User: The target is a Streptomyces ricin B lectin domain-containing protein.
Target sequence: MADTTITVGSAGNLVMANEPTRGVTFEVWSSWDYALFANDANNPGTPVVFRQQGNGYIVEMTNSNYSGYVYWTFGLKGDIYLVNSTSDARVWTVSPAANGFKLTNGTQTVACNPTADKRWLSVISDEYSDARKYVVFQFSKV
Starting minibinder: GLLAIVIAYLMSRPSTEETRAMFAANGYSEEDFQAFMLLIRKLDALEKRRLRGLPPRLDDVEEDPQ

In silico complex, binder last:
């Protein structure tokens, strides 16, 4: 049963509040790992660890295709990909929501389109989100 | 104008289709939109080379995951 808040320092799967059997994992694209929701609805994904950094948290994947490249960051188009240094990682605020939490950086939040062929994670602002984009997570401790 | 679109892109991260619509709504051509998106892909490639400790290359372009 997934939690509506994180446990800092403990491994857990990030799942969509609206579809909590589907978890965040990674896939390689053009020699980088990118974060996405698993295509199989019953795949819990790859556990992550939230680690405090400054006034927020960095997200560390517990596995990846490239040794040491486990920290979430995002590029100019907002896609979430994995880097090998905490100094290059993006720092997230865990923002409470009705049935879970959002992961925010400034005015932007991590989202995915649940009906896309590949459910890549990206940051969006609320003014470009709609009912077809999922932004609320739950944390399922392993 | 164009500056407003650039600022919106960097602050709001609209989708590729939302960005195209912003260009069209402001009277810019599809060619202008494609040139802007190419610049973004080149800047993304420069950052990724920096993250791997490689010298910059202005002719690199990074495709986003599709």
């Amino acid at each position: 049963m997934a939690d509506t808040t994180i446990t800092v320092g403990s491994a857990g799967n990030l799942v969509m509040a609206n579809e909590p059997t589907r978890g965040v994992t990674f896939e390689v694209w053009s020699s980088w790992d990118y974060a996405l929701f698993a295509n199989d609805a019953n795949n819990p994904g790859t556990p992550v660890v939230f680690r405090q950094q400054g006034n927020g948290y960095i997200v560390e994947m517990t596995n990846s295709n490239y040794s040491g490249y486990v920290y979430w960051t995002f590029g100019l188009k907002g896609d979430i990909y994995l880097v090998n240094s905490t100094s290059d990682a993006r720092v997230w605020t865990v923002s409470p929501a009705a049935n879970g939490f959002k992961l925010t950086n400034g005015t932007q939040t991590v989202a995915c389109n649940p009906t896309a062929d590949k459910r890549w994670l990206s940051v969006i602002s609320d003014e470009y989100s709609d009912a077809r984009k999922y932004v609320v997570f739950q944390f399922s401790k392993v | 104008g164009l500056l407003a679109i650039v600022i919106a892109y960097l602050m709001s991260r609209p989708s590729t289709e939302e960005t195209r619509a912003m260009f069209a709504a402001n009277g810019y051509s599809e060619e202008d939109f494609q040139a802007f998106m190419l610049l973004i892909r080149k800047l993304d490639a420069l950052e990724k080379r920096r993250l791997r400790g490689l010298p910059p290359r202005l002719d690199d372009v990074e495709e986003d995951p599709q």
How does the binder sit?

Model: Its third helix lies against target L76, K77, W32 and Y81. Its tail reaches target W29, and the loop after its first helix meets target Q108 and Y128. All structures and binding effects here are computational predictions, not measurements.

User: Binder loop residue S12 touches target Y128, while R52, in helix 3, hydrogen-bonds to target S31 and rests on W32. Where does S12P+R52I land relative to the start?

Model: Below it, as predicted, with no reliable pose. Proline may constrain the loop, and isoleucine cannot supply arginine's hydrogen bonds.

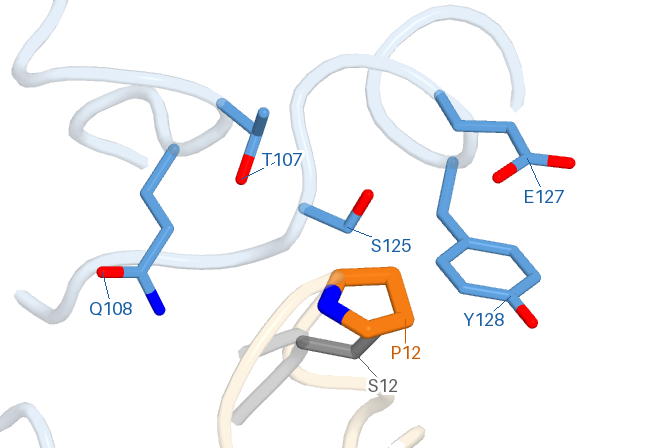
S12P is shown near target Q108 and Y128, with the old side chain gray, the new orange and target residues blue. The close-ups each come from a single predicted structure, whose polar contacts are dashed; the text goes by what most predictions agree on, which may be fewer bonds.

User: What consequence does S12Y+R52W, at those same contacts, have for binding?

Model: Predicted binding weakens, and placement is uncertain. Bulky rings may fit poorly at either position.

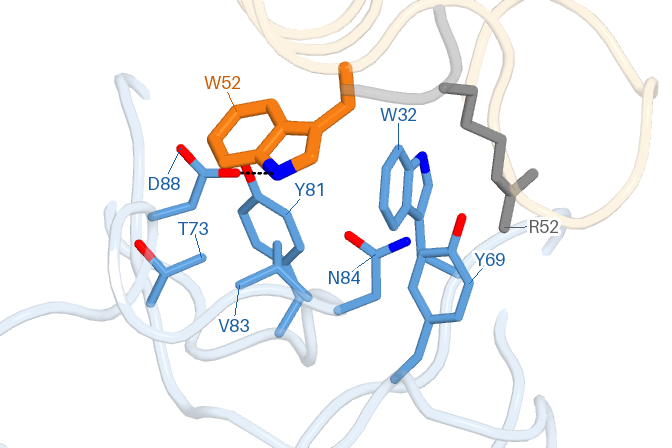
R52W is shown with target W32 and Y81.

User: Binder K48, in helix 3, lies against target W32 and Y81 and hydrogen-bonds to Y34. Claim: K48M+R52W binds better than the start. Agree or disagree?

Model: Disagree; it is predicted to bind far worse, without a dependable pose. Methionine keeps a long chain but lacks the amine that probably suits this aromatic patch.

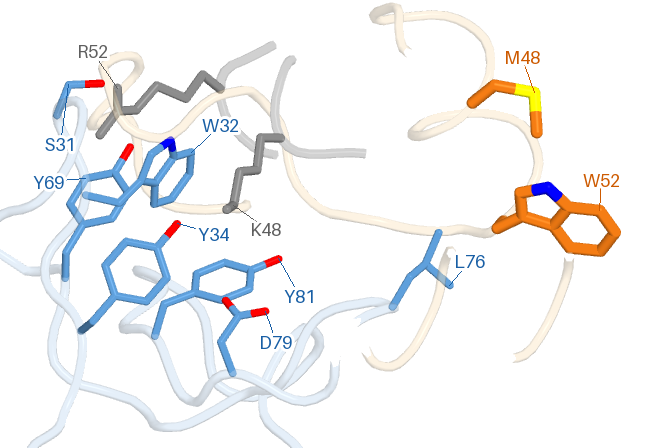
K48M+R52W is overlaid on the earlier pose near target S31, W32 and Y34.

User: Binder M11, in helix 1, hydrogen-bonds through its backbone to target Q108. Identify the impact of M11D.

Model: Computed binding strength is about the same, so the start remains the current lead. The backbone now also bonds to target T107, and binder I40 meets target L76, but packing against Y128 is lost. These changes may cancel.

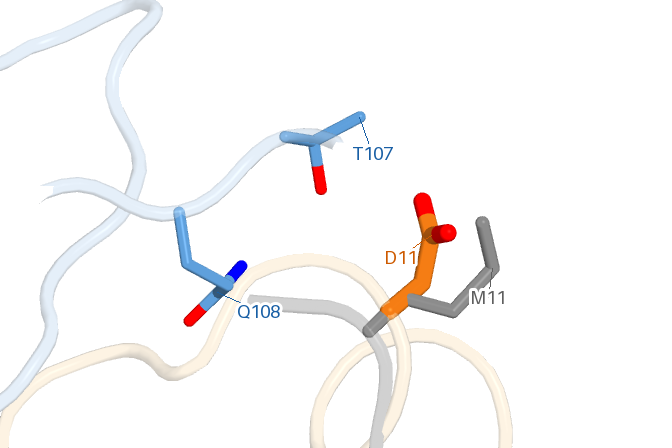
M11D is shown with target T107 and Q108.

User: K48A trims the lysine lying among target W32, Y34 and Y81. Is this mutant tighter or looser?

Model: Far looser, by prediction, with no trustworthy pose. This lone substitution suggests that lysine's packing, its charged tip or both matter greatly.

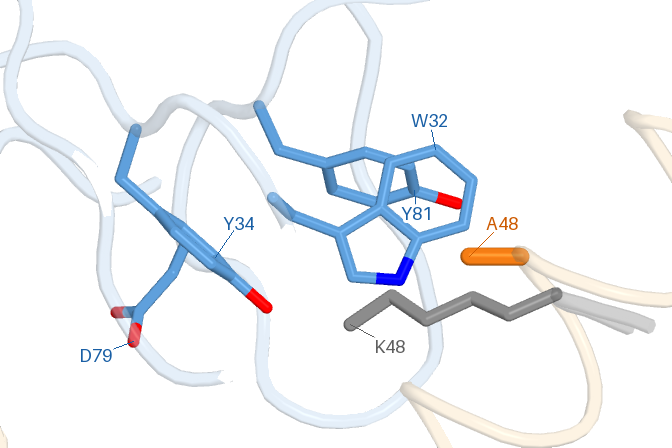
K48A is shown with target W32, Y34 and Y81.

User: M11L+S12G alters residues touching target Q108 and Y128. Is it a weaker or stronger partner?

Model: Apparently neither in the predictions, so it is not kept. L11 retains the backbone bond, which needs no particular side chain. G12 only grazes the target, perhaps offset by a new salt bridge from binder D44 to target K77.

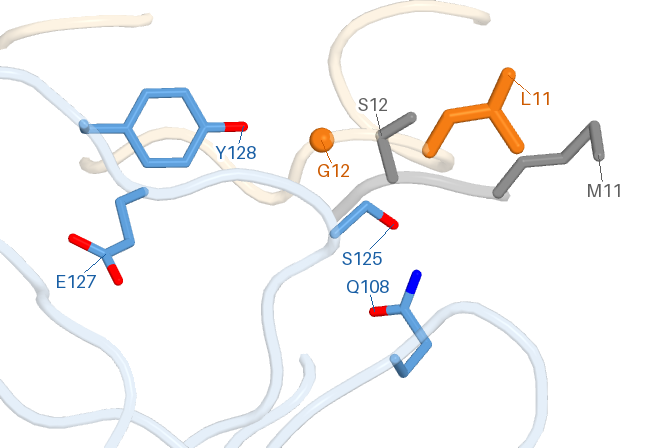
M11L+S12G is shown with target Q108 and Y128.

User: Binder D44, in helix 3, hydrogen-bonds to target L76's backbone, and tail residue Q66 rests on target W29. Where does D44L+Q66L land?

Model: Far below the current lead in predicted binding, with its position unresolved. Leucine cannot replace aspartate's hydrogen bond, though the tail substitution may also contribute.

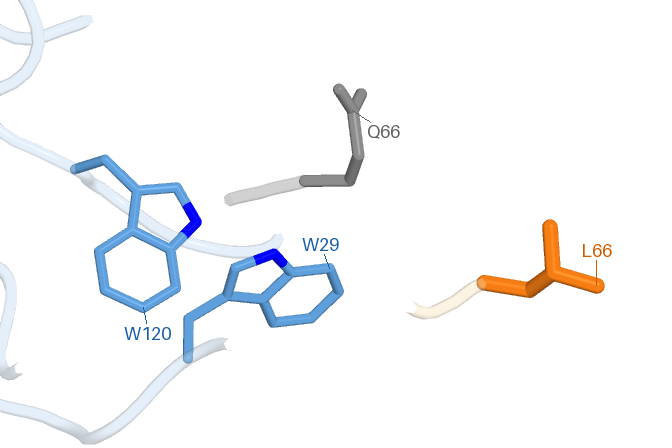
Q66L is overlaid on the earlier pose near target W29 and W120.

User: Binder T16, in helix 2, has no steady target contact. What does T16D do to binding?

Model: Predicted binding becomes stronger, making this the current lead. D16 forms a salt bridge with target K77, and binder I40 gains contact with target L76. The charge pairing probably puts an idle position to work.

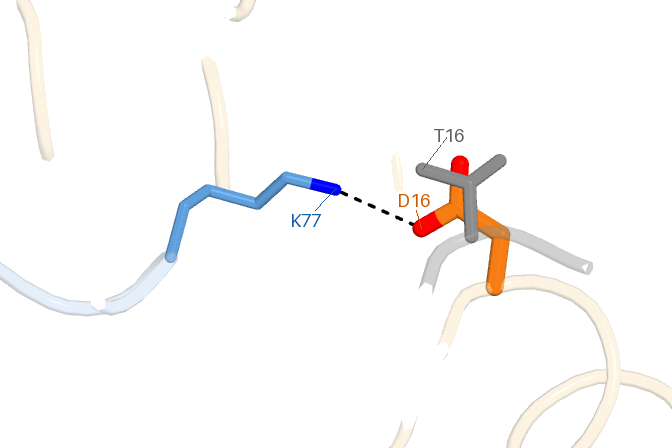
T16D is shown with target K77.

User: K48R+L51F changes that lysine and a helix 3 leucine touching target W32, Y81 and D88. Claim: it beats the current lead. Agree?

Model: Disagree; modelled binding is worse. R48 keeps lysine's contacts and F51 adds target V83, but the binder shifts, gaining contacts around target S125 while losing the bridge to K77. The larger side chains may displace it.

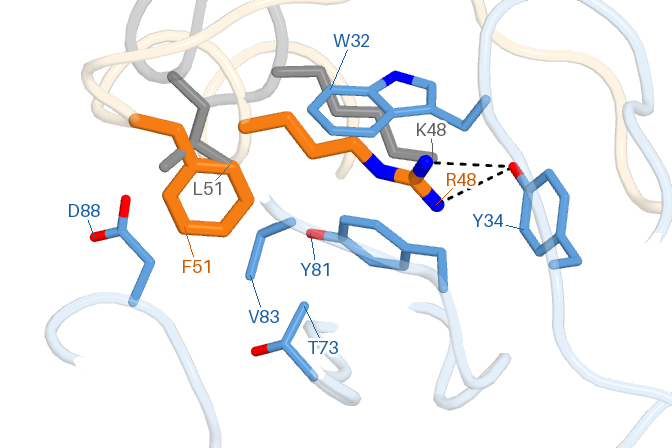
K48R+L51F is shown with target W32, Y81 and V83.

User: Binder tail residue P65 nestles among target W29, Y34, D79 and W120, while R52 meets target S31 and W32. Identify the impact of R52A+P65A.

Model: Expected binding strength drops sharply, and no clear pose emerges. Alanine probably fills these sites poorly, though the two effects cannot be separated.

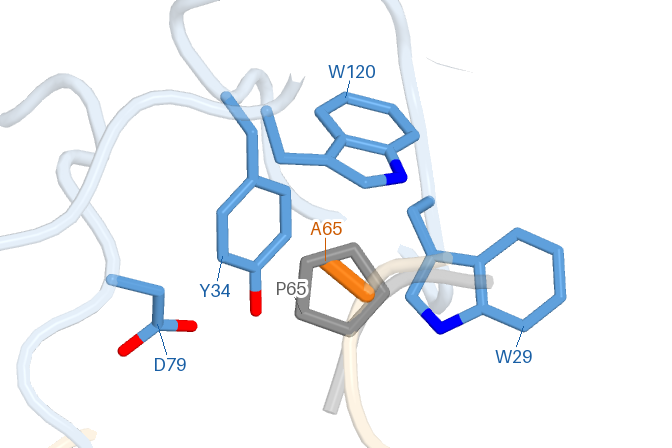
P65A is shown with target W29, Y34 and W120.

User: Binder M11's backbone now bonds to target T107. Tail residue D64 bonds through its backbone to target W29 and pairs with K77, but sits near negatively charged D79. Is M11R+D64G tighter or looser?

Model: Tighter, as modelled, and both substitutions carry forward. R11 only brushes target T107 and Q108, while G64 keeps the W29 bond. Relieving repulsion may outweigh the lost salt bridge, but neither substitution is tested alone.

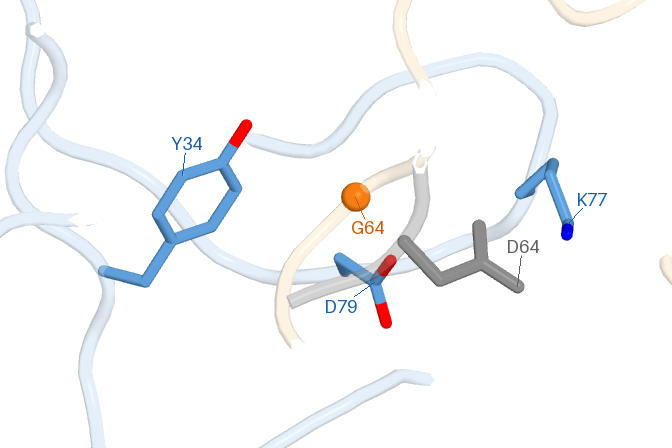
D64G is shown with target K77 and D79.

User: Binder E47, in helix 3, skims target Y81, beside K48 in its aromatic patch. Is E47F+K48M a weaker or stronger partner?

Model: Much weaker, the predictions suggest, with no settled placement. Losing lysine's amine is again a plausible cause; phenylalanine's share is unknown.

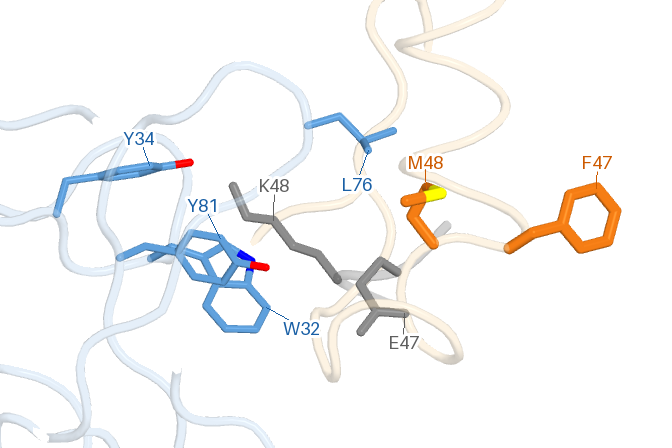
E47F+K48M is overlaid on the earlier pose near target Y34 and Y81.

User: In the binder's loop, R13 touches target L76 and bonds to its backbone, while P14 rests on target Y128. Where does R13E+P14N land?

Model: Above the current lead in predicted binding, so it takes over. E13 grazes target S125 and Y128, and N14 has no steady contact. Binder S12, however, trades target Y128 for packing against Q108 and I124 and a hydrogen bond to Q108. The benefit may come from rearranging the loop.

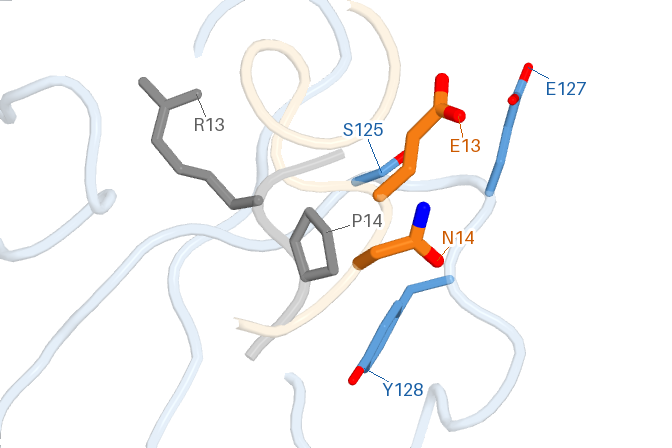
R13E+P14N is shown near target S125 and Y128, with the old binder overlaid on the new pose.

User: Binder R11 lightly contacts target Q108 and S125, while D44 touches target L76 and bonds to its backbone. What consequence does R11T+D44I have?

Model: Computed binding becomes much weaker. T11's backbone bonds to target S122, and I44 lies against target L76 and K77 without the hydrogen bond. Binder S12 also loses its bonds to target Q108 and S125. Nonpolar packing seems a poor replacement for these polar links.

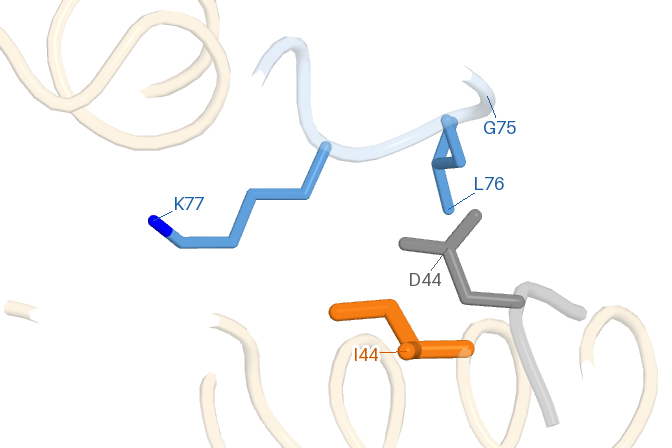
D44I is shown with target L76 and K77.

User: Binder I40, in helix 3, leans on target L76 and K77. Claim: I40M+K48I, which also replaces the lysine by target Y34, binds better. Agree?

Model: Disagree; it is predicted to bind far worse and has no reliable pose. Branched, nonpolar isoleucine probably cannot stand in for lysine, while methionine's effect remains unclear.

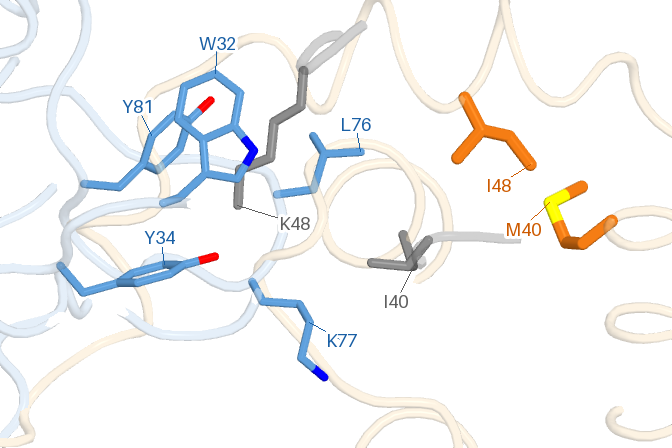
I40M+K48I is overlaid on the earlier pose near target Y34, L76 and Y81.

User: Identify the impact of R52N, at the arginine contacting target S31 and W32.

Model: Predicted binding strength falls steeply, leaving the pose uncertain. Asparagine is polar but uncharged, and probably too short to reach S31 while covering W32.

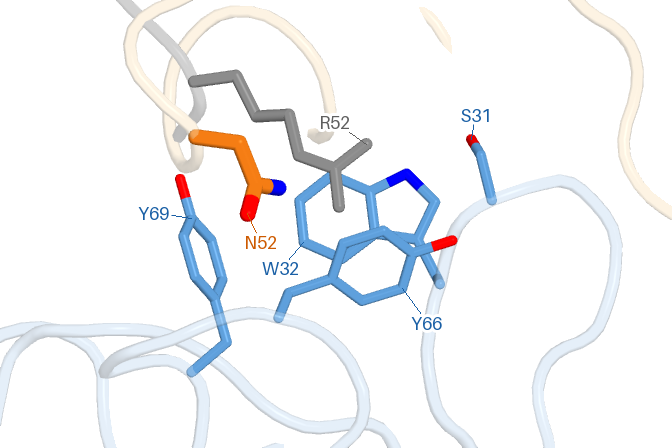
R52N is overlaid on the earlier pose near target S31 and W32.

User: In the binder's tail, E62 hydrogen-bonds to target Y34, and G64's backbone to target W29. Is E62R+G64S tighter or looser?

Model: Looser, as computed. R62 bonds instead to target S30 and S31, and S64 touches target K77, while binder I40 and D44 lose target L76. The rearranged tail may unsettle helix 3.

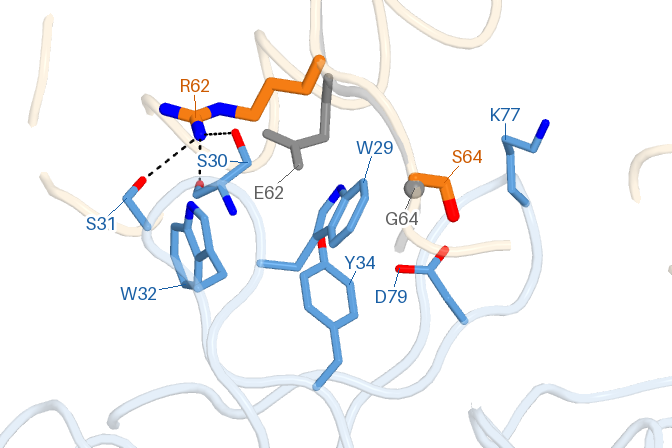
E62R+G64S is shown with target S30, S31, Y34 and K77.

User: Binder S12 bonds to target Q108, touches I124 and pairs backbones with S125. Is S12H a weaker or stronger partner?

Model: Apparently neither; predicted binding is similar, so serine stays. Histidine keeps the backbone pairing, reaches target F74 and V123, and bonds to the L76 and G78 backbones, but loses the Q108 bond. The contacts do not explain why this broader fit brings no gain.

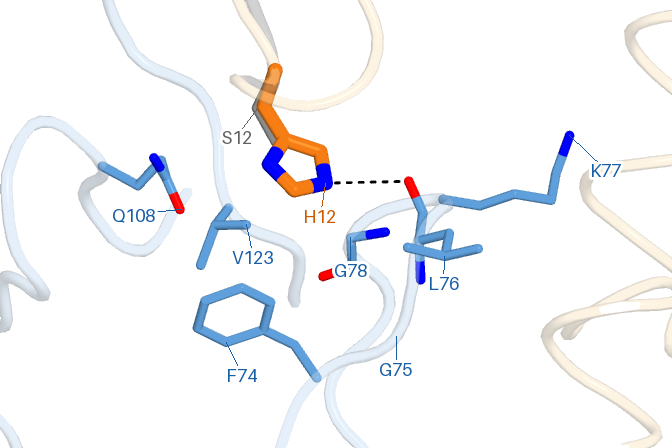
S12H is shown with target F74, G78 and Q108.

User: Which design is best overall?

Model: The one carrying M11R+R13E+P14N+T16D+D64G, predicted to bind far better than the start, with a confidently modelled interface.
Final sequence: GLLAIVIAYLRSENSDEETRAMFAANGYSEEDFQAFMLLIRKLDALEKRRLRGLPPRLDDVEEGPQ

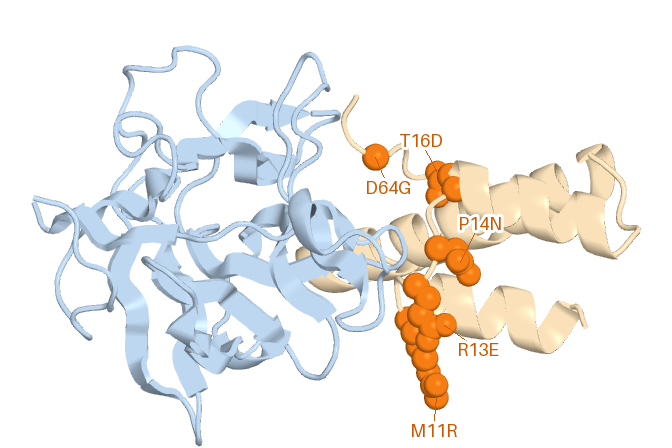
The final complex shows the target in pale blue, the binder in pale orange and side chains differing from the start as orange spheres.

User: What does this target want from a binder?

Model: The predictions favor long, positive side chains at its aromatic patch: binder K48 against target W32, Y34 and Y81, and binder R52 against target S31 and W32. They also favor an acidic residue at binder position 16, facing target K77. Single substitutions support all three.

Less directly, they favor binder D44 bonding to target L76's backbone, flanked by nonpolar binder I40 and L43, with binder L51 and P65 against the target's aromatic rings. Glycine at binder position 64 avoids a negative charge near target D79, while position 12 accepts serine or histidine beside target Q108.

They disfavor shortening or neutralizing binder K48 and R52, enlarging positions 48 and 51 together, and combinations that make position 44 nonpolar. Extra contacts alone do not ensure stronger predicted binding.